# Designing a minibinder for a GLPGLI family protein

Target, a GLPGLI family protein from Cytophagales: MRQIFTILFLLYFTVSFGQVTDKAFVDRWLRMCDEKIEVDSVRAYYIDRQYFTDTAKINDRLRTIPPSKIKSIWYSKMKTDNYVPGRGSIYVTTIQKMDTKDVEGWMKEARKLYVDKYVSYSQHILTESKDPVLVIDGQAVSATIAKSALDKIDPKEIYDISVNGFFPVPTSIFGQNAKNGLVQIWTKQKYKE

Starting binder: DDKEEFAEFAIRNNFSTKQLKELLESKLEFIKEVDPKLTEEEIKEIKEYYEKIVEEYEKRRNS

A model of the two together, with the target as the first chain:
């Protein structure tokens, strides 16, 4: 069962985005999130806080990053970006070891986002899910067990965590519940230095 | 407010204050490279804008 889910996830990801990270990969990601973004005109890339504006150098750097190591992709239209080509900037960050104290803080923040309750017939309330999508080690967790799974994870076993690290919100990739948020956790068991 | 959005980006991506300042300095240097007619007054305005982002980041980080 574990191997079957892993294989299916890798095939889906590969077909949708390709096997390598490059500018085309990031552009496809952003267009899937918001087709109105003029990604081709954006020249300012910040990859793990390093600045790049040359497409060949951007691609050289991105190709060193396996797609499975991408933590966040963020598109920004800051007022000061009006001075630069494309009037926007693209930020890509990678999974990196997070100090346990910071993990504990982000876990506390993440747990506050999980508020779904059993709907009682006596209330006659039909509610949409309010909980974020939970992803652990690249695998989406069923919404029905996400809160329990999050509560059971020991922060000392977490390598890295991201809460709402993507912009635009990636509902086209992670599903409609990502509008409520996206919590990504990478465990030390799966992510070694 | 785009300053608040960027402060939130920095928080969610685990920037330290030093790293955020370094990123914003890199953005200013790029602006200077692509716009050689950028005046000293415009540079000062961009620096003030970025300082407000750092202030917003620190407020959110401390709350």
């Amino acid at each position: 069962m574990r191997q079957i889910f892993t294989i299916l996830f890798l095939l889906y990801f590969t077909v949708s985005f390709g096997q390598v990270t490059d500018k085309a990969f990031v552009d496809r990601w952003l267009r899937m999130c918001d087709e109105k973004i003029e990604v081709d005109s954006v020249r300012a890339y910040y990859i793990d806080r390093q600045y790049f504006t040359d497409t060949a150098k951007i691609n050289d750097r991105l190709r060193t990053i396996p797609p499975s190591k991408i933590k966040s992709i963020w598109y920004s239209k800051m007022k000061t970006d009006n001075y630069v080509p494309g009037r926007g900037s693209i930020y890509v960050t990678t999974i990196q070891k997070m100090d346990t104290k910071d993990v504990e803080g982000w876990m506390k923040e993440a747990r506050k986002l999980y508020v779904d309750k059993y709907v009682s017939y006596s209330q006659h309330i039909l509610t949409e899910s309010k909980d974020p999508v939970l992803v652990i080690d690249g695998q989406a967790v069923s919404a029905t067990i996400a809160k329990s799974a999050l509560d059971k994870i020991d922060p000392k076993e977490i390598y890295d965590i991201s809460v709402n690290g993507f912009f635009p919100v990636p509902t086209s990739i992670f599903g409609q519940n990502a509008k409520n948020g996206l919590v990504q956790i990478w465990t030390k068991q799966k992510y070694k230095e | 407010d785009d300053k608040e959005e960027f402060a939130e980006f920095a928080i969610r991506n685990n920037f330290s204050t030093k790293q955020l300042k370094e990123l914003l300095e890199s953005k200013l240097e790029f602006i200077k490279e692509v716009d050689p007619k950028l005046t000293e007054e415009e540079i000062k305005e961009i620096k003030e804008y970025y300082e407000k982002i750092v202030e917003e980041y620190e407020k959110r980080r401390n709350s």

All structures and binding effects here are predicted by computer rather than measured in a laboratory.

## Helix 1, helix 2 and the following loop

Problem: What does Asn13→Phe/Ile31→Phe do to the starting binder?

Solution: The variant is predicted to bind much more weakly. Asn13 hydrogen-bonds to target Ser72 and Thr93, and Ile31 rests against target Thr80 and Tyr83. Bulky rings may fit poorly here, but the variant cannot be placed reliably, so its contacts are unknown. The starting binder remains the parent sequence, which only an improved variant replaces.

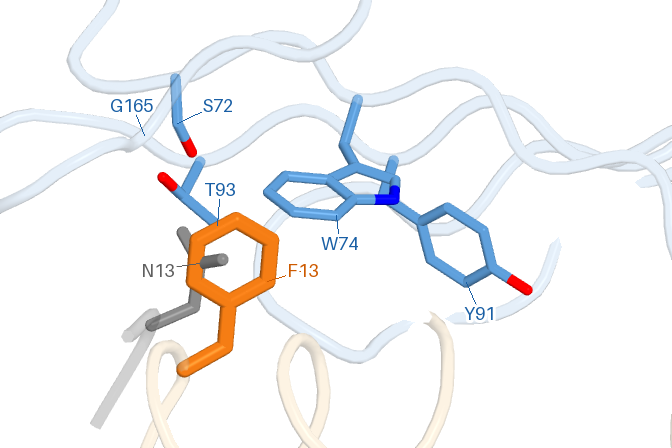
Asn13→Phe near target Ser72, Trp74 and Thr93, with the old side chain gray, the new one orange and target residues blue. These views use one predicted model apiece and draw its polar contacts as dashes; the text goes by what most predictions agree on, which may be fewer bonds.

Problem: How does Ile11→Leu/Asp35→Asn fare?

Solution: It is predicted to bind more tightly and becomes the parent sequence. Asp35 only grazes target Tyr83, whereas Asn35 packs against it and hydrogen-bonds to its backbone, plausibly because an amide can donate a hydrogen bond. Leu11 touches target Trp106 less than isoleucine does. Neither substitution is tested alone.

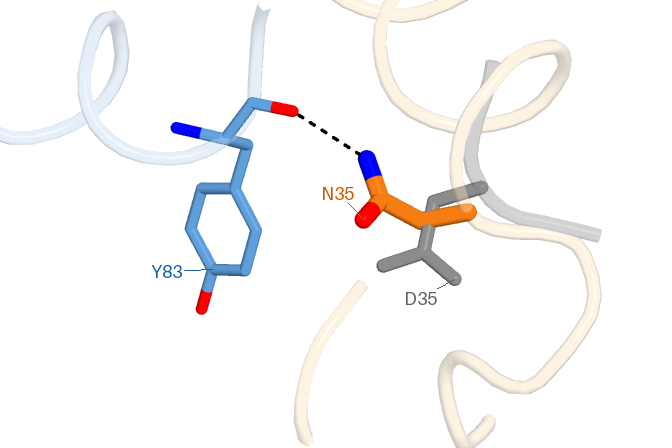
Asp35→Asn beside target Tyr83.

Problem: What follows from Arg12→Glu/Gln19→Asn/Leu23→Ala?

Solution: Predicted binding weakens. Glu12 loses arginine's packing and hydrogen bond with target Asn164, while the small Ala23 keeps target Tyr46 but no longer reaches Tyr91. Their new backbone hydrogen bonds apparently do not compensate. Asn19, like glutamine, lies against target Arg49.

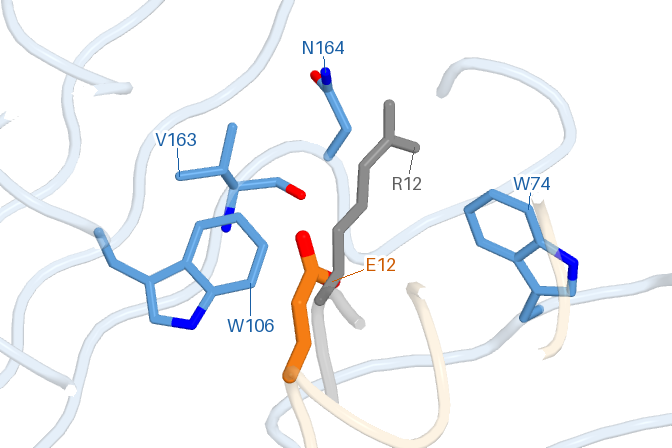
Arg12→Glu near target Trp106, Val163 and Asn164.

Problem: What is the effect of Phe9→Val/Ile31→Met/Val34→Lys?

Solution: This variant is predicted to bind far more weakly. Val9 keeps target Trp74 but trades Tyr91 for Phe167. Met31 adds target Val84, while position 34 shifts from that residue to target Pro85. Losing the aromatic ring may matter, though the three effects cannot be separated.

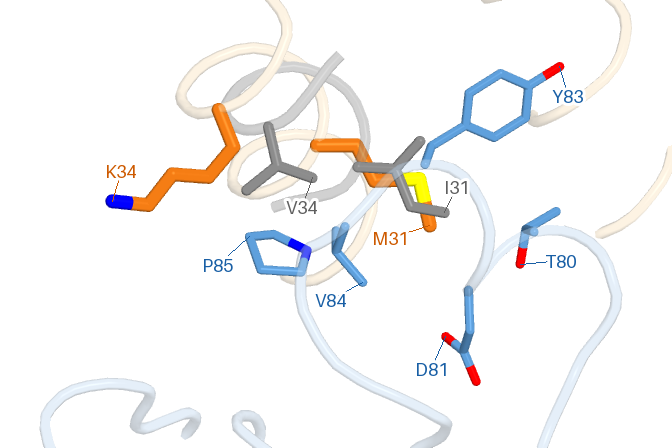
Ile31→Met/Val34→Lys near target Thr80, Tyr83, Val84 and Pro85.

Problem: How does Val34→Ala/Glu42→Gln compare with the parent sequence?

Solution: It is expected to bind more weakly. Val34 packs against target Val84, but the shorter alanine merely brushes target Tyr83. Position 42 has no stable contact either way, so lost hydrophobic packing is the likelier cause.

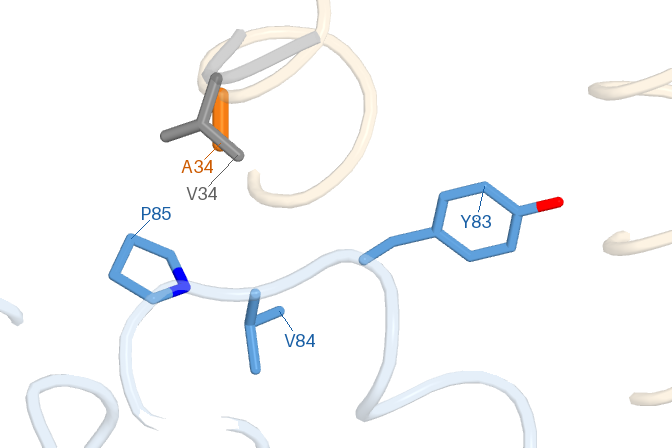
Val34→Ala near target Tyr83, Val84 and Pro85.

## Helix 3 and positions outside the interface

Problem: What happens with Leu11→Ile/Tyr49→Leu?

Solution: Much weaker binding is predicted. Tyr49 spans target Met78, Lys79 and Thr80, whereas leucine scarcely reaches Thr80. Ile11 regains contact with target Trp106, which suggests that the missing tyrosine ring is the larger cost.

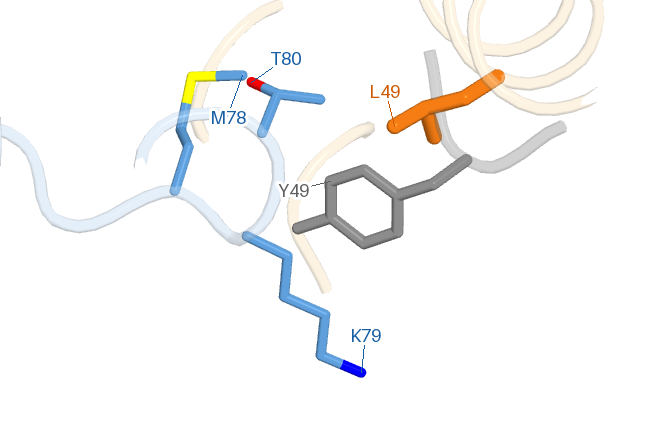
Tyr49→Leu beside target Met78, Lys79 and Thr80.

Problem: What does Lys21→Glu/Lys32→Leu/Arg61→Lys change?

Solution: The variant is predicted to bind more tightly, and all three substitutions enter the parent sequence. None of these positions holds a target contact before or after, so any effect seems indirect. Elsewhere, binder Glu22 gains a salt bridge to target Arg49, and binder Asn14 and Phe15 gain packing with target Met98 and Thr93, respectively, although some other contacts disappear.

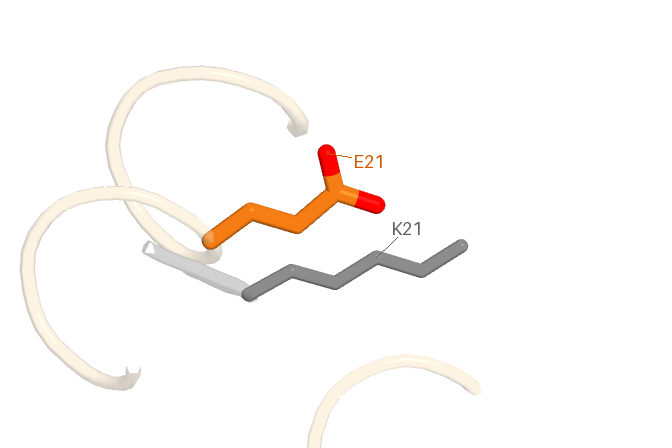
Lys21→Glu, with no target residue near enough to draw.

## The contact faces of the helices

Problem: How does the binder respond to Asp2→Glu/Phe30→Ile/Glu33→Leu?

Solution: It is predicted to bind much more weakly. Phe30 covers target Ala44, Tyr51, Thr53 and Val84, of which isoleucine keeps only Tyr51, probably leaving the patch underfilled. Hydrogen bonds also vanish, from position 33 to target Tyr51 and from position 2 to the backbone of target Lys79.

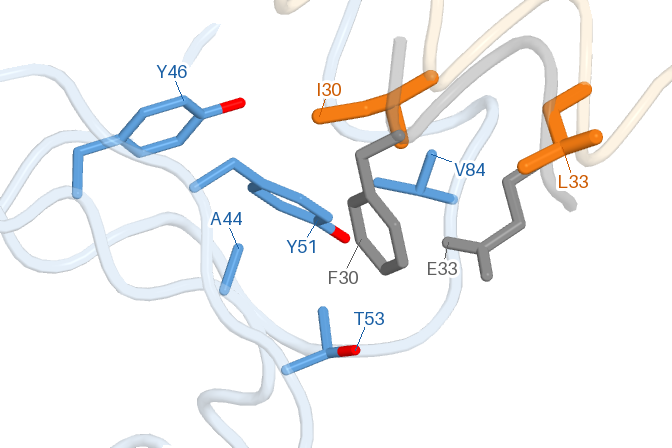
Phe30→Ile/Glu33→Leu near target Ala44, Tyr51, Thr53 and Val84.

Problem: What comes of Phe6→Leu/Glu22→Arg?

Solution: Modelled binding is weaker. Leu6 retains target Met78 and Tyr91 but loses the ring's contact with Trp74. Arg22 gives up the salt bridge to target Arg49, whose positive charge may now repel it.

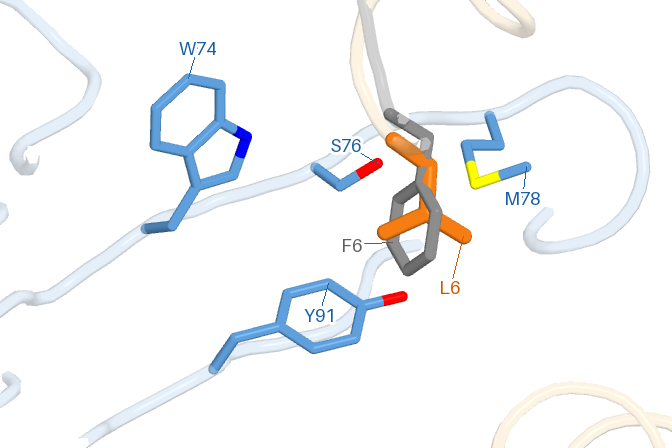
Phe6→Leu among target Trp74, Met78 and Tyr91.

Problem: Does Leu11→Ile/Leu38→Ile alter binding?

Solution: The variant is predicted to bind more weakly. Positions 11 and 38 still touch target Trp106 and Tyr83, respectively, so their own contacts do not explain the result. Elsewhere, several contacts shift, including loss of the salt bridge to target Arg49.

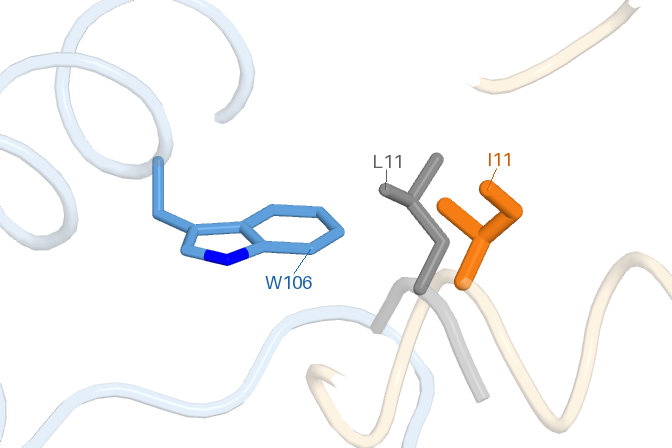
Leu11→Ile beside target Trp106.

Problem: What results from Arg12→His/Tyr49→Ser/Ile53→Leu?

Solution: Predicted binding falls sharply. Ser49 loses tyrosine's packing along target Lys79 and Thr80, and Leu53 only skims target Met78, against which isoleucine rests. His12 adds contacts with target Trp106 and Val163, so the cost probably lies in helix 3.

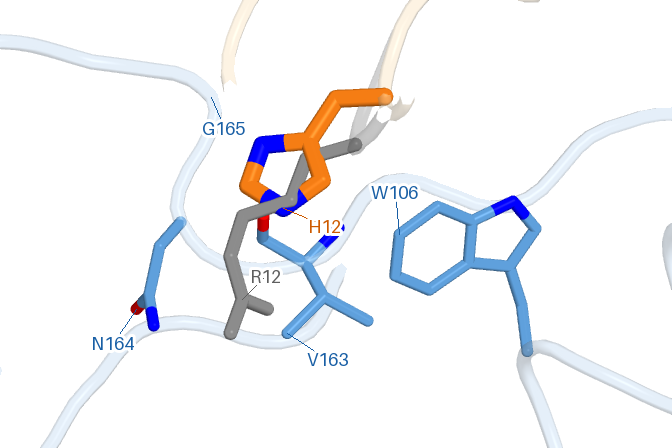
Arg12→His near target Trp106, Val163 and Asn164.

Problem: How does Glu22→Tyr/Phe30→Arg fare?

Solution: It is predicted to bind far more weakly. Tyr22 cannot form the salt bridge to target Arg49. Arg30 packs against and hydrogen-bonds to target Tyr51 but abandons Ala44, Thr53 and Val84. A flexible, charged chain seems a poor replacement for a ring on this largely nonpolar patch.

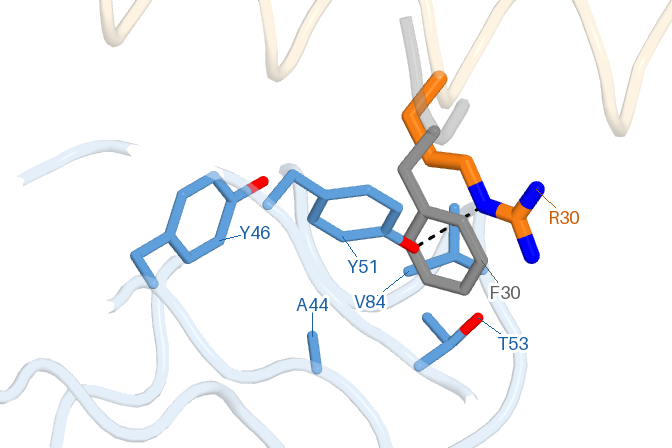
Phe30→Arg near target Ala44, Tyr51, Thr53 and Val84.

## Around target Tyr83 and along binder helix 1

Problem: What is the effect of Glu29→Lys/Asn35→Tyr/Lys37→Glu?

Solution: The prediction is much weaker binding. Tyr35 keeps the hydrogen bond to the backbone of target Tyr83 and adds packing there and on target Val84. Lys29 loses only a glancing contact with target Tyr51, and position 37 stays unengaged. These local changes do not explain the drop, though the salt bridge to target Arg49 also disappears.

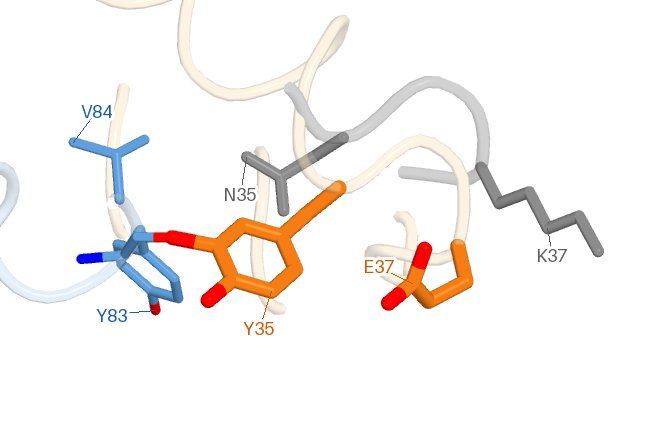
Asn35→Tyr/Lys37→Glu with target Tyr83 and Val84.

Problem: What happens with Phe9→Met/Arg12→Met/Glu22→Val?

Solution: This variant is predicted to bind more weakly. Met9 keeps target Trp74 but leaves Tyr91 and Thr93 for Gly165 and Phe167. Met12 adds target Trp106, while Val22 loses the pairing with target Arg49. The missing ring and negative charge may both contribute.

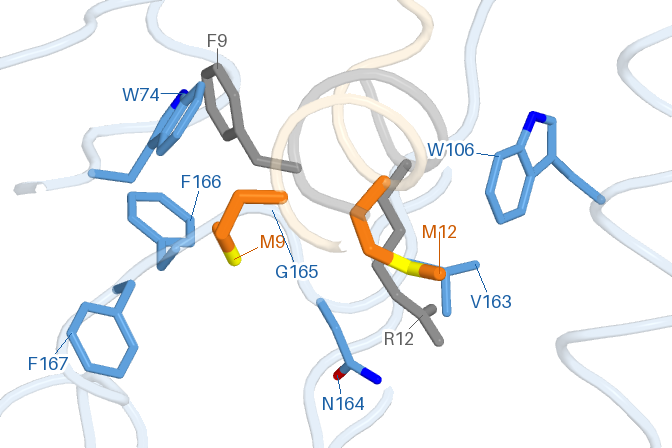
Phe9→Met/Arg12→Met near target Trp74, Trp106, Asn164 and Phe167.

Problem: How does Leu32→Lys/Asn35→Ser compare with the parent sequence?

Solution: Binding is computed to be much weaker. Ser35 preserves the hydrogen bond to the backbone of target Tyr83, and position 32 still lacks a stable contact, so neither offers a direct explanation. Farther away, binder Phe15, Leu23 and Ser26 lose some packing.

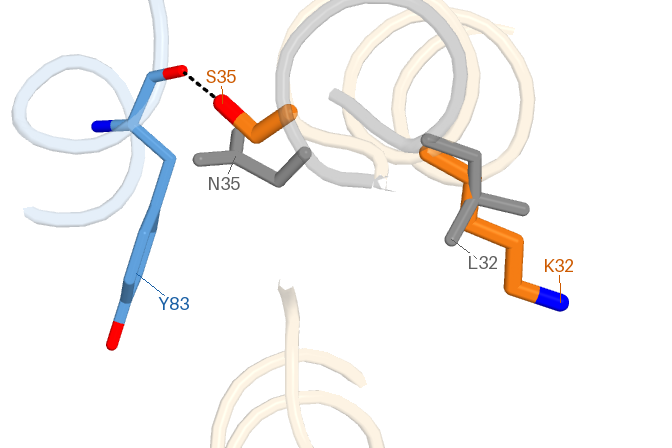
Leu32→Lys/Asn35→Ser with target Tyr83.

Problem: What does Asp2→Asn/Ile46→Met do?

Solution: The variant is predicted to bind much more weakly. Asn2 loses aspartate's hydrogen bond to the backbone of target Lys79 and most of its contact with target Met78. Met46 keeps target Tyr83 and adds Thr80, making position 2 the likelier cause.

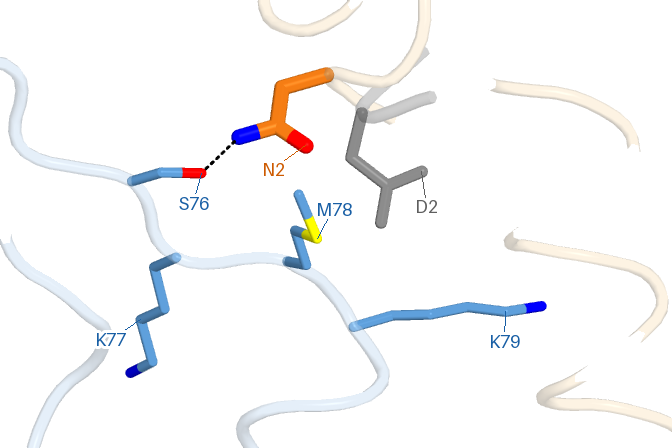
Asp2→Asn near target Lys77, Met78 and Lys79.

## The whole interface

The best design carries Ile11→Leu/Lys21→Glu/Lys32→Leu/Asp35→Asn/Arg61→Lys. It is predicted to bind much more tightly than the starting binder, with a confidently modelled interface.

Final binder: DDKEEFAEFALRNNFSTKQLEELLESKLEFILEVNPKLTEEEIKEIKEYYEKIVEEYEKRKNS

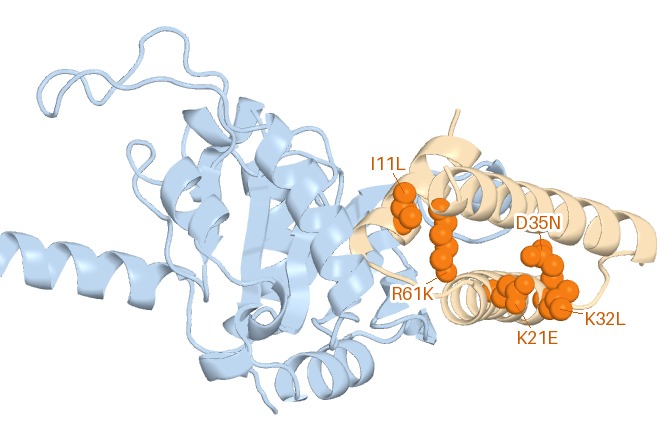
The final complex, with the target pale blue, the binder pale orange and side chains that differ from the start as orange spheres.

The predictions favor aromatic side chains on all three binder helices: Phe6 and Phe9 against target Trp74 and Tyr91, Phe30 across target Ala44, Tyr51, Thr53 and Val84, and Tyr49 along target Lys79 and Thr80. The binder's hydrophobic Leu23, Ile31, Val34 and Ile53 extend this packing.

They also favor specific polar partners: Asp2 for the backbone of target Lys79, Asn13 for target Ser72 and Thr93, acidic Glu22 for target Arg49, and Asn35 for the backbone of target Tyr83.

Because every variant combines substitutions, these preferences are inferences. They argue against replacing the rings with smaller or more flexible chains, trimming hydrophobic contacts to alanine, removing the acids at binder positions 2 and 22, or assuming that an added contact means tighter predicted binding.